A single tryptophan marks this site on an Hsp20/alpha crystallin family protein from Lentisphaerota, lying in a loop near the strands that form most of the surface. The binder is an antibody Fv. Each effect below rests on a prediction model's score for the interface, so structures and outcomes alike are computed, not measured.

Target: MNEEVKKNEQYMEVLPAADIIDDEKNAVISLEVPGANAQTVTVEVKDQILSMEARSSLTWHGMPLLYKRSFQLSDAVDVENISAKTQDGVLTVTLPKSERAKVHRIQVQ

Starting design and first baseline: VH: EVQLVESGGGLVQPGGSLRLSCAASGFLFSSLYMHWVRQAPGKGLEWVAYIEAGFGSKSYADSVKGRFTISADTSKNTAYLQMNSLRAEDTAVYYCARESFRIPYSLAYWGQGTLVTVSS VL: DIQMTQSPSSLSASVGDRVTITCRASQSIGIVLAWYQQKPGKAPKLLIYSDSKLQSGVPSRFSGSRSGTDFTLTISSLQPEDFATYYCQQYFMFLPSPTFGQGTKVEIK

A model of the two together, with the target as the first chain:
Amino acid sequence: MNEEVKKNEQYMEVLPAADIIDDEKNAVISLEVPGANAQTVTVEVKDQILSMEARSSLTWHGMPLLYKRSFQLSDAVDVENISAKTQDGVLTVTLPKSERAKVHRIQVQ
Amino acid sequence: EVQLVESGGGLVQPGGSLRLSCAASGFLFSSLYMHWVRQAPGKGLEWVAYIEAGFGSKSYADSVKGRFTISADTSKNTAYLQMNSLRAEDTAVYYCARESFRIPYSLAYWGQGTLVTVSS
Amino acid sequence: DIQMTQSPSSLSASVGDRVTITCRASQSIGIVLAWYQQKPGKAPKLLIYSDSKLQSGVPSRFSGSRSGTDFTLTISSLQPEDFATYYCQQYFMFLPSPTFGQGTKVEIK
Repeated sequence: MNEEVKKNEQYMEVLPAADIIDDEKNAVISLEVPGANAQTVTVEVKDQILSMEARSSLTWHGMPLLYKRSFQLSDAVDVENISAKTQDGVLTVTLPKSERAKVHRIQVQ
Repeated sequence: EVQLVESGGGLVQPGGSLRLSCAASGFLFSSLYMHWVRQAPGKGLEWVAYIEAGFGSKSYADSVKGRFTISADTSKNTAYLQMNSLRAEDTAVYYCARESFRIPYSLAYWGQGTLVTVSS
Repeated sequence: DIQMTQSPSSLSASVGDRVTITCRASQSIGIVLAWYQQKPGKAPKLLIYSDSKLQSGVPSRFSGSRSGTDFTLTISSLQPEDFATYYCQQYFMFLPSPTFGQGTKVEIK
């Protein structure tokens, strides 16, 4: 059903592989998007949904690839300070943790 | 940590309807591909449907097209399967499942299943 | 249309045996396989993804491989907890709905 609508007549949609690194301050998502660059990548957050699209110069059977992936974010992510960069066919999105999600040391009496 | 919990199963007559729910918890963030897989008694696994709730794409197995509708409420991290015009062959345990973060469609997280029985 | 044939449908084996289960696809290009274990009354458990990669927590006696259109799950030395039903699952990254093989029941001899 939606497959026909989503097929944009010129693109082959691909679900890119993802990886994550999580530390005290940040979670970092890496997407493999070969053939894409900063001019062909869109990263948006709306209603706690992170959406990523990357138009690629690479093709599959003559059709250009369109990488698409989205993720639901929790309240623990500081959405106002999300950043993204591309380098060597990797889209990296840095998701800072909000102050409520950080460890606060409480002194024990 | 990550938990998927199905609900909404039960006994229904042929031609009837049921709505299944799958609630997820335990994520800092989660993949928005949400799947339903069913297993008839004594039979194998059959993929039923998925929704990708970020971009809104959906897909259905031929056996359920036109009768089942998948949907999601991302604010509740919950997927739904509306099942209409139920038939005896729809009798199965219905699992919800999600992929791990790394590779799409490799279903790393499964609920415990909810039984749907369609009989007179 | 991609068709999967899983074989055998059942087998009997003893603890310590080497067990091999095969899924054959009607084509090999664009196909990726996962393997699942299921015990009675339980949900399936992912063992192998991307043809040959072990899911976290899966013992190294499990391995997956690919030769052309033949995808193989091998248990190098069967253990008592390995008596279960095994399913392959294909997906095609670009468009198709995922599908499961018919299953292979591994029984104690």

Binder residues are marked HC (heavy chain) or LC (light chain) and numbered sequentially along each chain. Unmarked residues are the target's.

## Trial 1: CDR-H1

HC Phe29 rests against Ile20, Ala27, Leu73 and Leu95. What does HC F29Y do?

Prediction: The score is essentially unchanged, and the baseline stays. The tyrosine keeps only Ile20, while HC Arg102 gains a hydrogen bond to that residue's backbone, perhaps offsetting the lost packing.

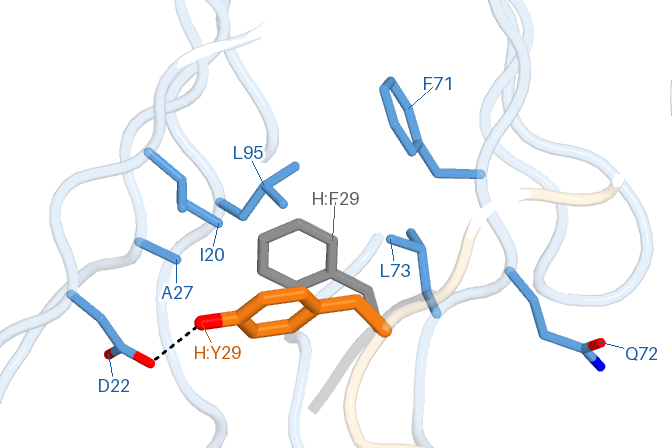
HC F29Y near Ile20, Ala27 and Leu73, with the old side chain gray, the new one orange and target residues blue. Only one of the repeated predictions is pictured each time, with dashes for its possible hydrogen bonds; the text goes by what most predictions agree on, which may be fewer bonds.

## Trial 2: CDR-H2 and CDR-H3

HC Phe55 covers Ser51, Glu53, Lys68, Arg69 and Ser70, and HC Ser100 grazes Arg69. How do HC F55D and HC S100E fare together?

Prediction: The pair is far inferior by the score, and no reliable binding arrangement emerges. Losing the broad aromatic contact may matter, though either acid could be responsible.

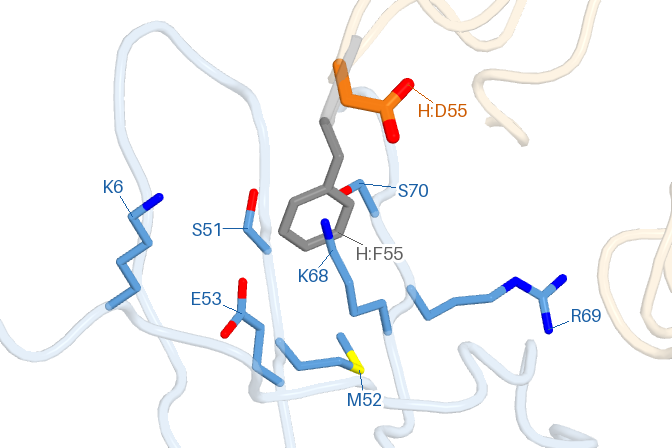
HC F55D with Ser51, Glu53, Lys68 and Arg69.

## Trial 3: CDR-L3

LC Phe94 touches Met12, Val14 and Trp60. What follows from LC F94V?

Prediction: It ties with the baseline and is not kept. Valine misses Val14 but retains the other two, and LC Phe92 now meets Trp60, possibly compensating.

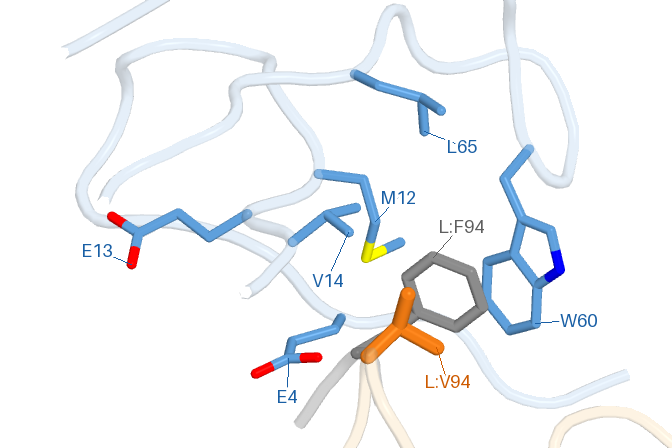
LC F94V with Met12, Val14 and Trp60.

## Trial 4: CDR-H1

HC Tyr33 lies against Leu15. What is the effect of HC Y33E?

Prediction: Superior by the score, this becomes the baseline. Glutamate still touches Leu15 and adds a salt bridge with Arg69, the likely source of the gain. HC Ser31 also picks up Phe71, while HC Phe101 loses Ile29.

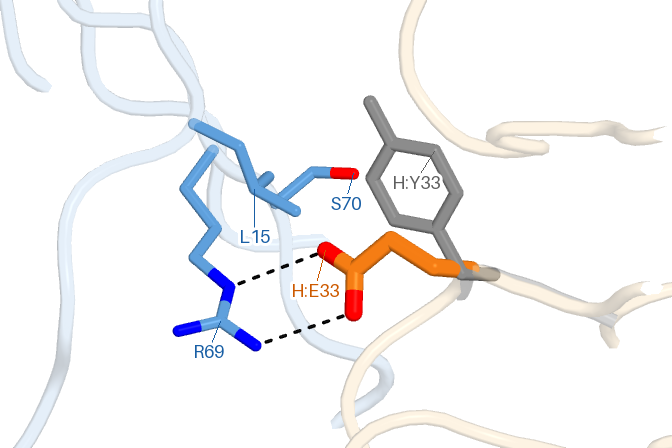
HC Y33E with Leu15 and Arg69.

## Trial 5: CDR-H3

HC Phe101 contacts Ala18, Ile20 and Phe71, with backbone hydrogen bonds to Ala18 and Arg69. How does HC F101Y compare?

Prediction: The two score about equally, so the baseline stands. Tyrosine keeps only the Ile20 and Phe71 packing. New contacts from LC Phe92 to Trp60 and LC Phe94 to Leu65 may balance the losses.

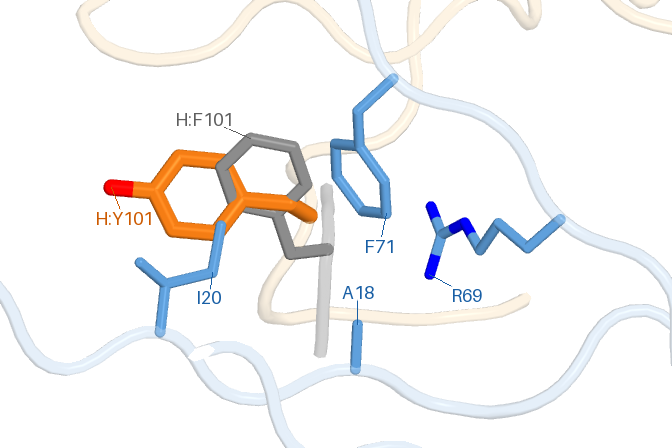
HC F101Y with Ala18, Ile20 and Phe71.

## Trial 6: CDR-H1 and CDR-L3

HC Phe29 occupies the hydrophobic patch around Ile20, and LC Phe94 meets Met12, Val14 and Trp60. What about HC F29R with LC F94W?

Prediction: The score ranks this inferior. Tryptophan keeps the same partners, whereas arginine trades the patch for a salt bridge with Asp22, and HC Ser31 loses Phe71. The trade probably costs more than it returns, but neither mutation is tested alone.

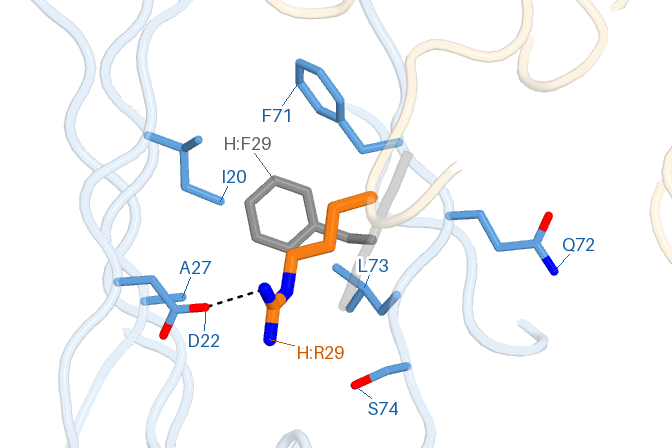
HC F29R with Ile20, Asp22 and Leu73.

## Trial 7: CDR-H3

HC Phe101 sits by Ala18, Ile20 and Phe71, while HC Tyr105 leans on Leu15 and hydrogen-bonds to its backbone. What do HC F101Y and HC Y105M do?

Prediction: Together they are inferior by the score. The new tyrosine keeps just Ile20 and the bond to Arg69. Methionine, lacking a hydroxyl, only brushes Leu15. Since HC F101Y alone is neutral, HC Y105M is the likelier cause.

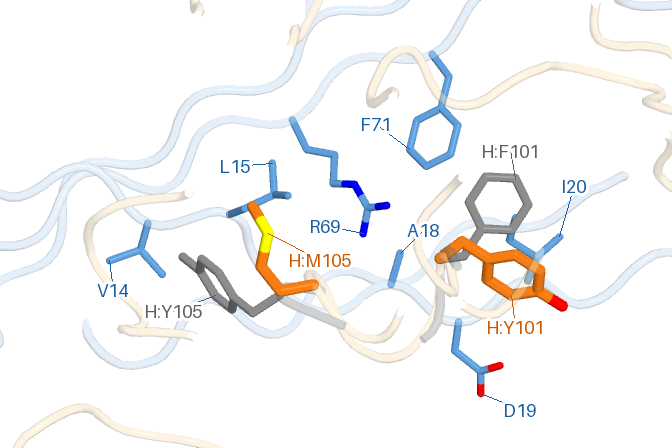
HC F101Y and HC Y105M with Leu15, Ile20 and Phe71.

## Trial 8: CDR-H1

HC Ser31 touches Phe71. How does HC S31R fare?

Prediction: It is far inferior by the score, and the model finds no dependable placement for the binder. A long, positive side chain may be too bulky here, or repelled by nearby Arg69.

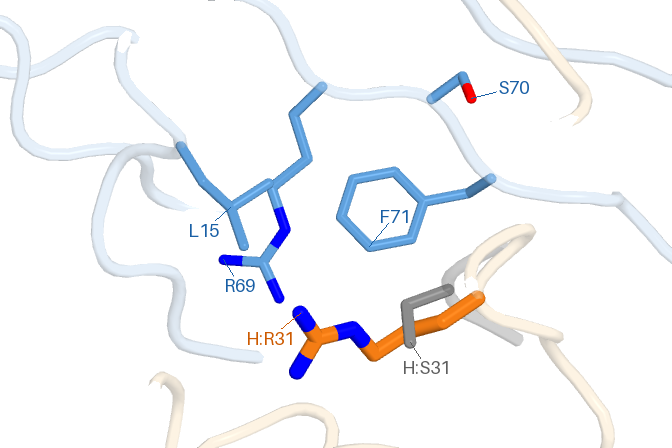
HC S31R with Arg69 and Phe71.

## Trial 9: CDR-H1

HC Phe29 contacts Ile20, Ala27, Leu73 and Leu95, and HC Ser31 contacts Phe71. What comes of HC F29Y with HC S31G?

Prediction: The pair is superior by the score and is carried forward. Tyrosine reaches Ile20, Ala27, Leu73 and Val77, while glycine skims Ser70 and Phe71. HC Phe101 regains Ile29, and HC Arg102 bonds to Ile20's backbone. Glycine may let the loop settle around the tyrosine, but neither mutation is isolated on this baseline.

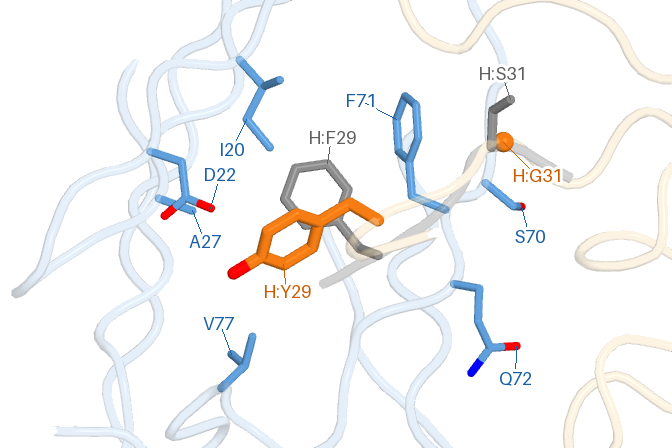
HC F29Y and HC S31G with Ile20, Phe71 and Val77.

## Trial 10: CDR-H1 and CDR-H3

HC Gly31 skims Ser70 and Phe71. HC Arg102 touches Ala18, forms a salt bridge with Asp19 and bonds to the backbones of Ala18 and Ile20. What do HC G31Y and HC R102E bring?

Prediction: By the score, the result is far inferior. Tyrosine meets Phe71, but glutamate puts negative charge beside Asp19, and contacts with Leu15, Glu53 and Arg69 are lost elsewhere. Repulsion and added bulk may both contribute.

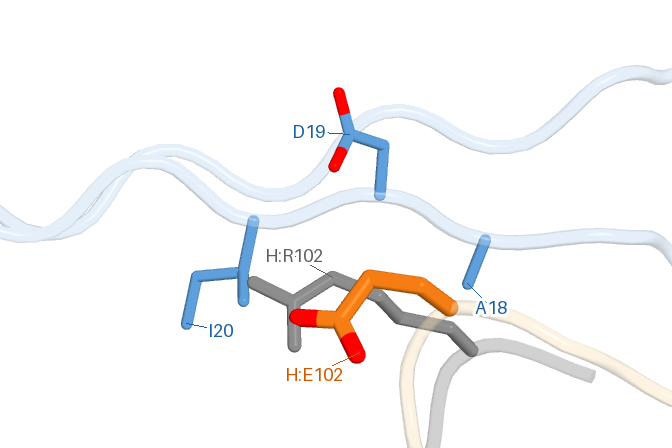
HC R102E with Ala18, Asp19 and Ile20.

## Trial 11: CDR-H2 and CDR-H3

HC Glu52 hydrogen-bonds to Ser70, and HC Arg102 engages Ala18, Asp19 and Ile20. How do HC E52S and HC R102P compare?

Prediction: They score as far inferior. Serine hardly reaches Ser70, and proline keeps only the backbone bond with Ala18. The missing polar links at either position could explain the drop.

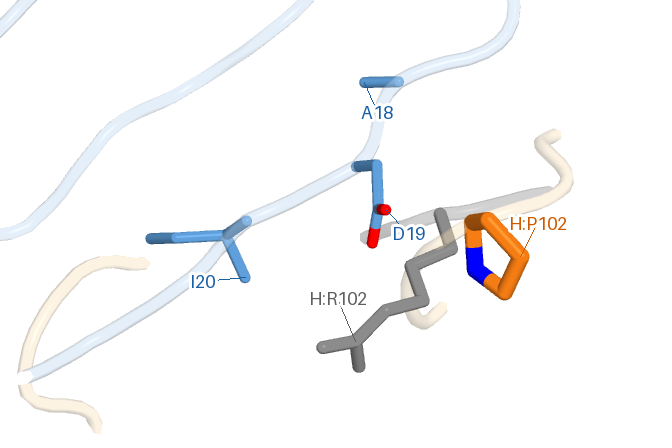
HC R102P with Ala18, Asp19 and Ile20.

## Trial 12: CDR-H2

HC Gly54 makes faint contact with Ile49 and Ser70. What does HC G54L change?

Prediction: The design is inferior by the score. Leucine presses against both residues, but HC Leu32 loses Phe71, HC Phe55 loses Ser51, and HC Arg102 loses its Ile20 bond. The extra bulk seems to displace better contacts.

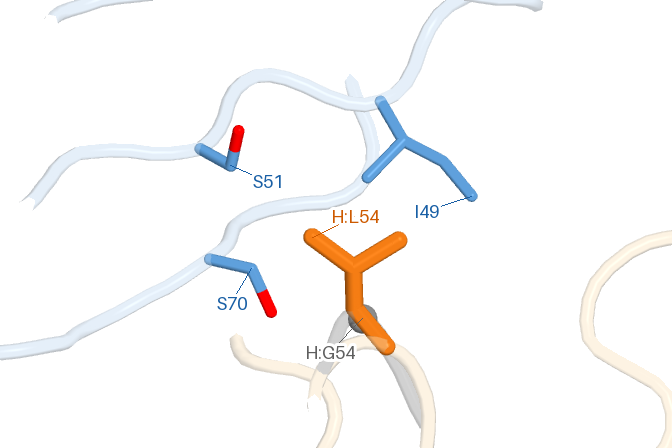
HC G54L with Ile49, Ser51 and Ser70.

## Trial 13: CDR-H1 and CDR-H3

HC Ser30 pairs backbone to backbone with Gln72, and HC Arg102 bonds with Ala18, Asp19 and Ile20. What follows from HC S30L with HC R102Y?

Prediction: The score finds this far inferior. Leucine preserves the Gln72 bond, while tyrosine lies against arginine's three partners without bonding to them. Every replacement of HC Arg102 so far accompanies a large drop, suggesting that its bonds matter, though each comes with another mutation.

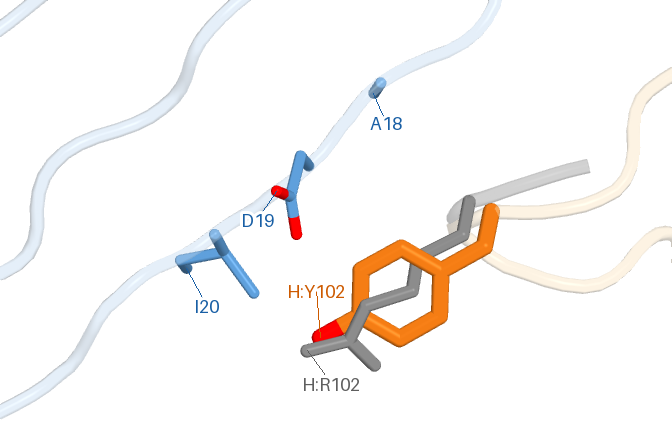
HC R102Y with Ala18, Asp19 and Ile20.

## Trial 14: CDR-H1

HC Ser30 holds Gln72 through the backbone. How does HC S30N fare?

Prediction: Asparagine is inferior by the score. The bond survives, and HC Phe101 loses Ile29. The local contacts do not explain the decline.

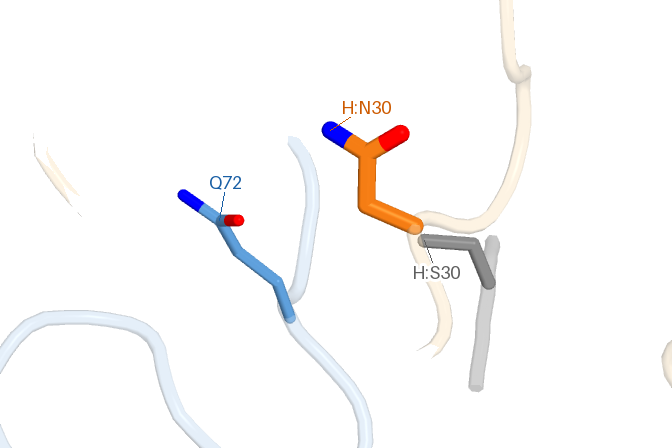
HC S30N with Gln72.

## Trial 15: CDR-L3

LC Phe92 grazes Trp60, and LC Phe94 touches Met12, Val14 and Trp60. What do LC F92L and LC F94V do together?

Prediction: This combination scores as inferior. Leucine makes no lasting contact and valine keeps only Met12, although HC Arg102 adds packing against Asp19. With LC F94V neutral on an earlier baseline, Trp60 may need at least one of these rings.

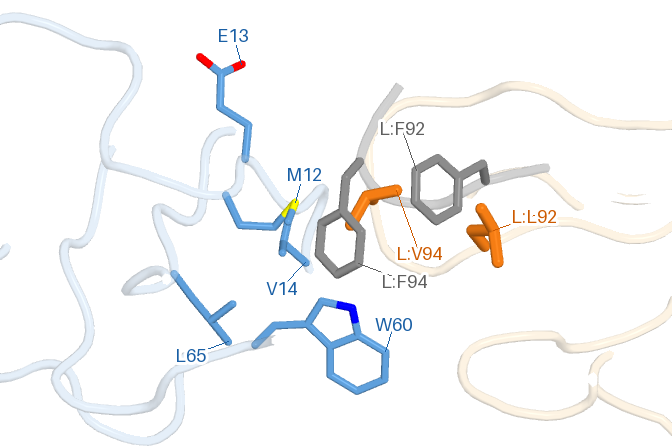
LC F92L and LC F94V with Met12, Val14 and Trp60.

## Trial 16: CDR-H3

HC Tyr105 rests on Leu15 and hydrogen-bonds to its backbone. What is the effect of HC Y105W?

Prediction: Tryptophan is inferior by the score. Like methionine earlier, it loses the bond and scarcely meets Leu15, suggesting that tyrosine's hydroxyl and shape suit this spot.

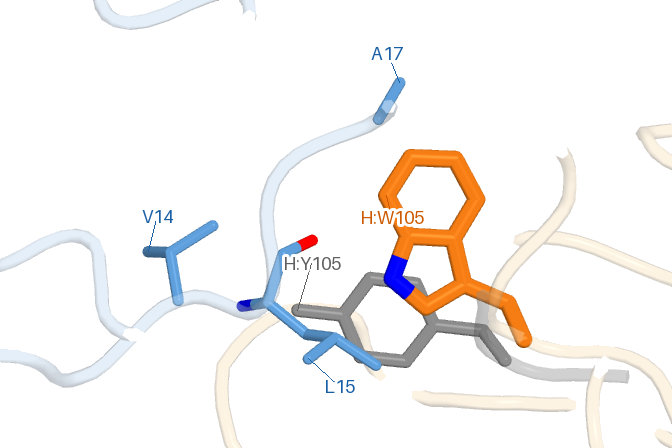
HC Y105W with Val14, Leu15 and Ala17.

## The resulting design

The best design comes from trial 9 and carries HC F29Y, HC S31G and HC Y33E. It is far superior to the start by the score, with moderate confidence in its predicted interface.

Final sequence: VH: EVQLVESGGGLVQPGGSLRLSCAASGFLYSGLEMHWVRQAPGKGLEWVAYIEAGFGSKSYADSVKGRFTISADTSKNTAYLQMNSLRAEDTAVYYCARESFRIPYSLAYWGQGTLVTVSS VL: DIQMTQSPSSLSASVGDRVTITCRASQSIGIVLAWYQQKPGKAPKLLIYSDSKLQSGVPSRFSGSRSGTDFTLTISSLQPEDFATYYCQQYFMFLPSPTFGQGTKVEIK

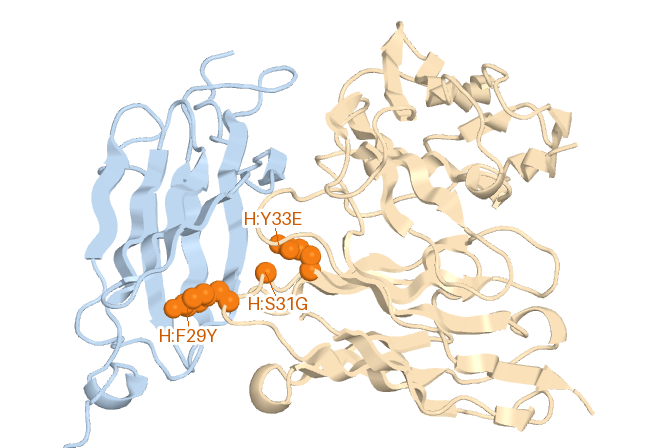
The whole final complex, with the target pale blue, the binder pale orange and side chains that differ from the start as orange spheres.

## What the target wants

The predictions favor aromatic rings at HC 29 and HC 101 on the hydrophobic surface around Ile20, and at HC 55 across the strands by Ser51 and Lys68. They also favor matched polar partners: glutamate at HC 33 for Arg69, arginine at HC 102 for Asp19, and tyrosine at HC 105 for Leu15's backbone. HC Glu52 bonds to Ser70, though its value is not isolated. Trp60 appears to want a ring at LC 92 or LC 94.

Small residues fare best at HC 30, HC 31 and HC 54. The predictions argue against bulk there, negative charge beside Asp19, and giving up broad aromatic packing for a charged side chain.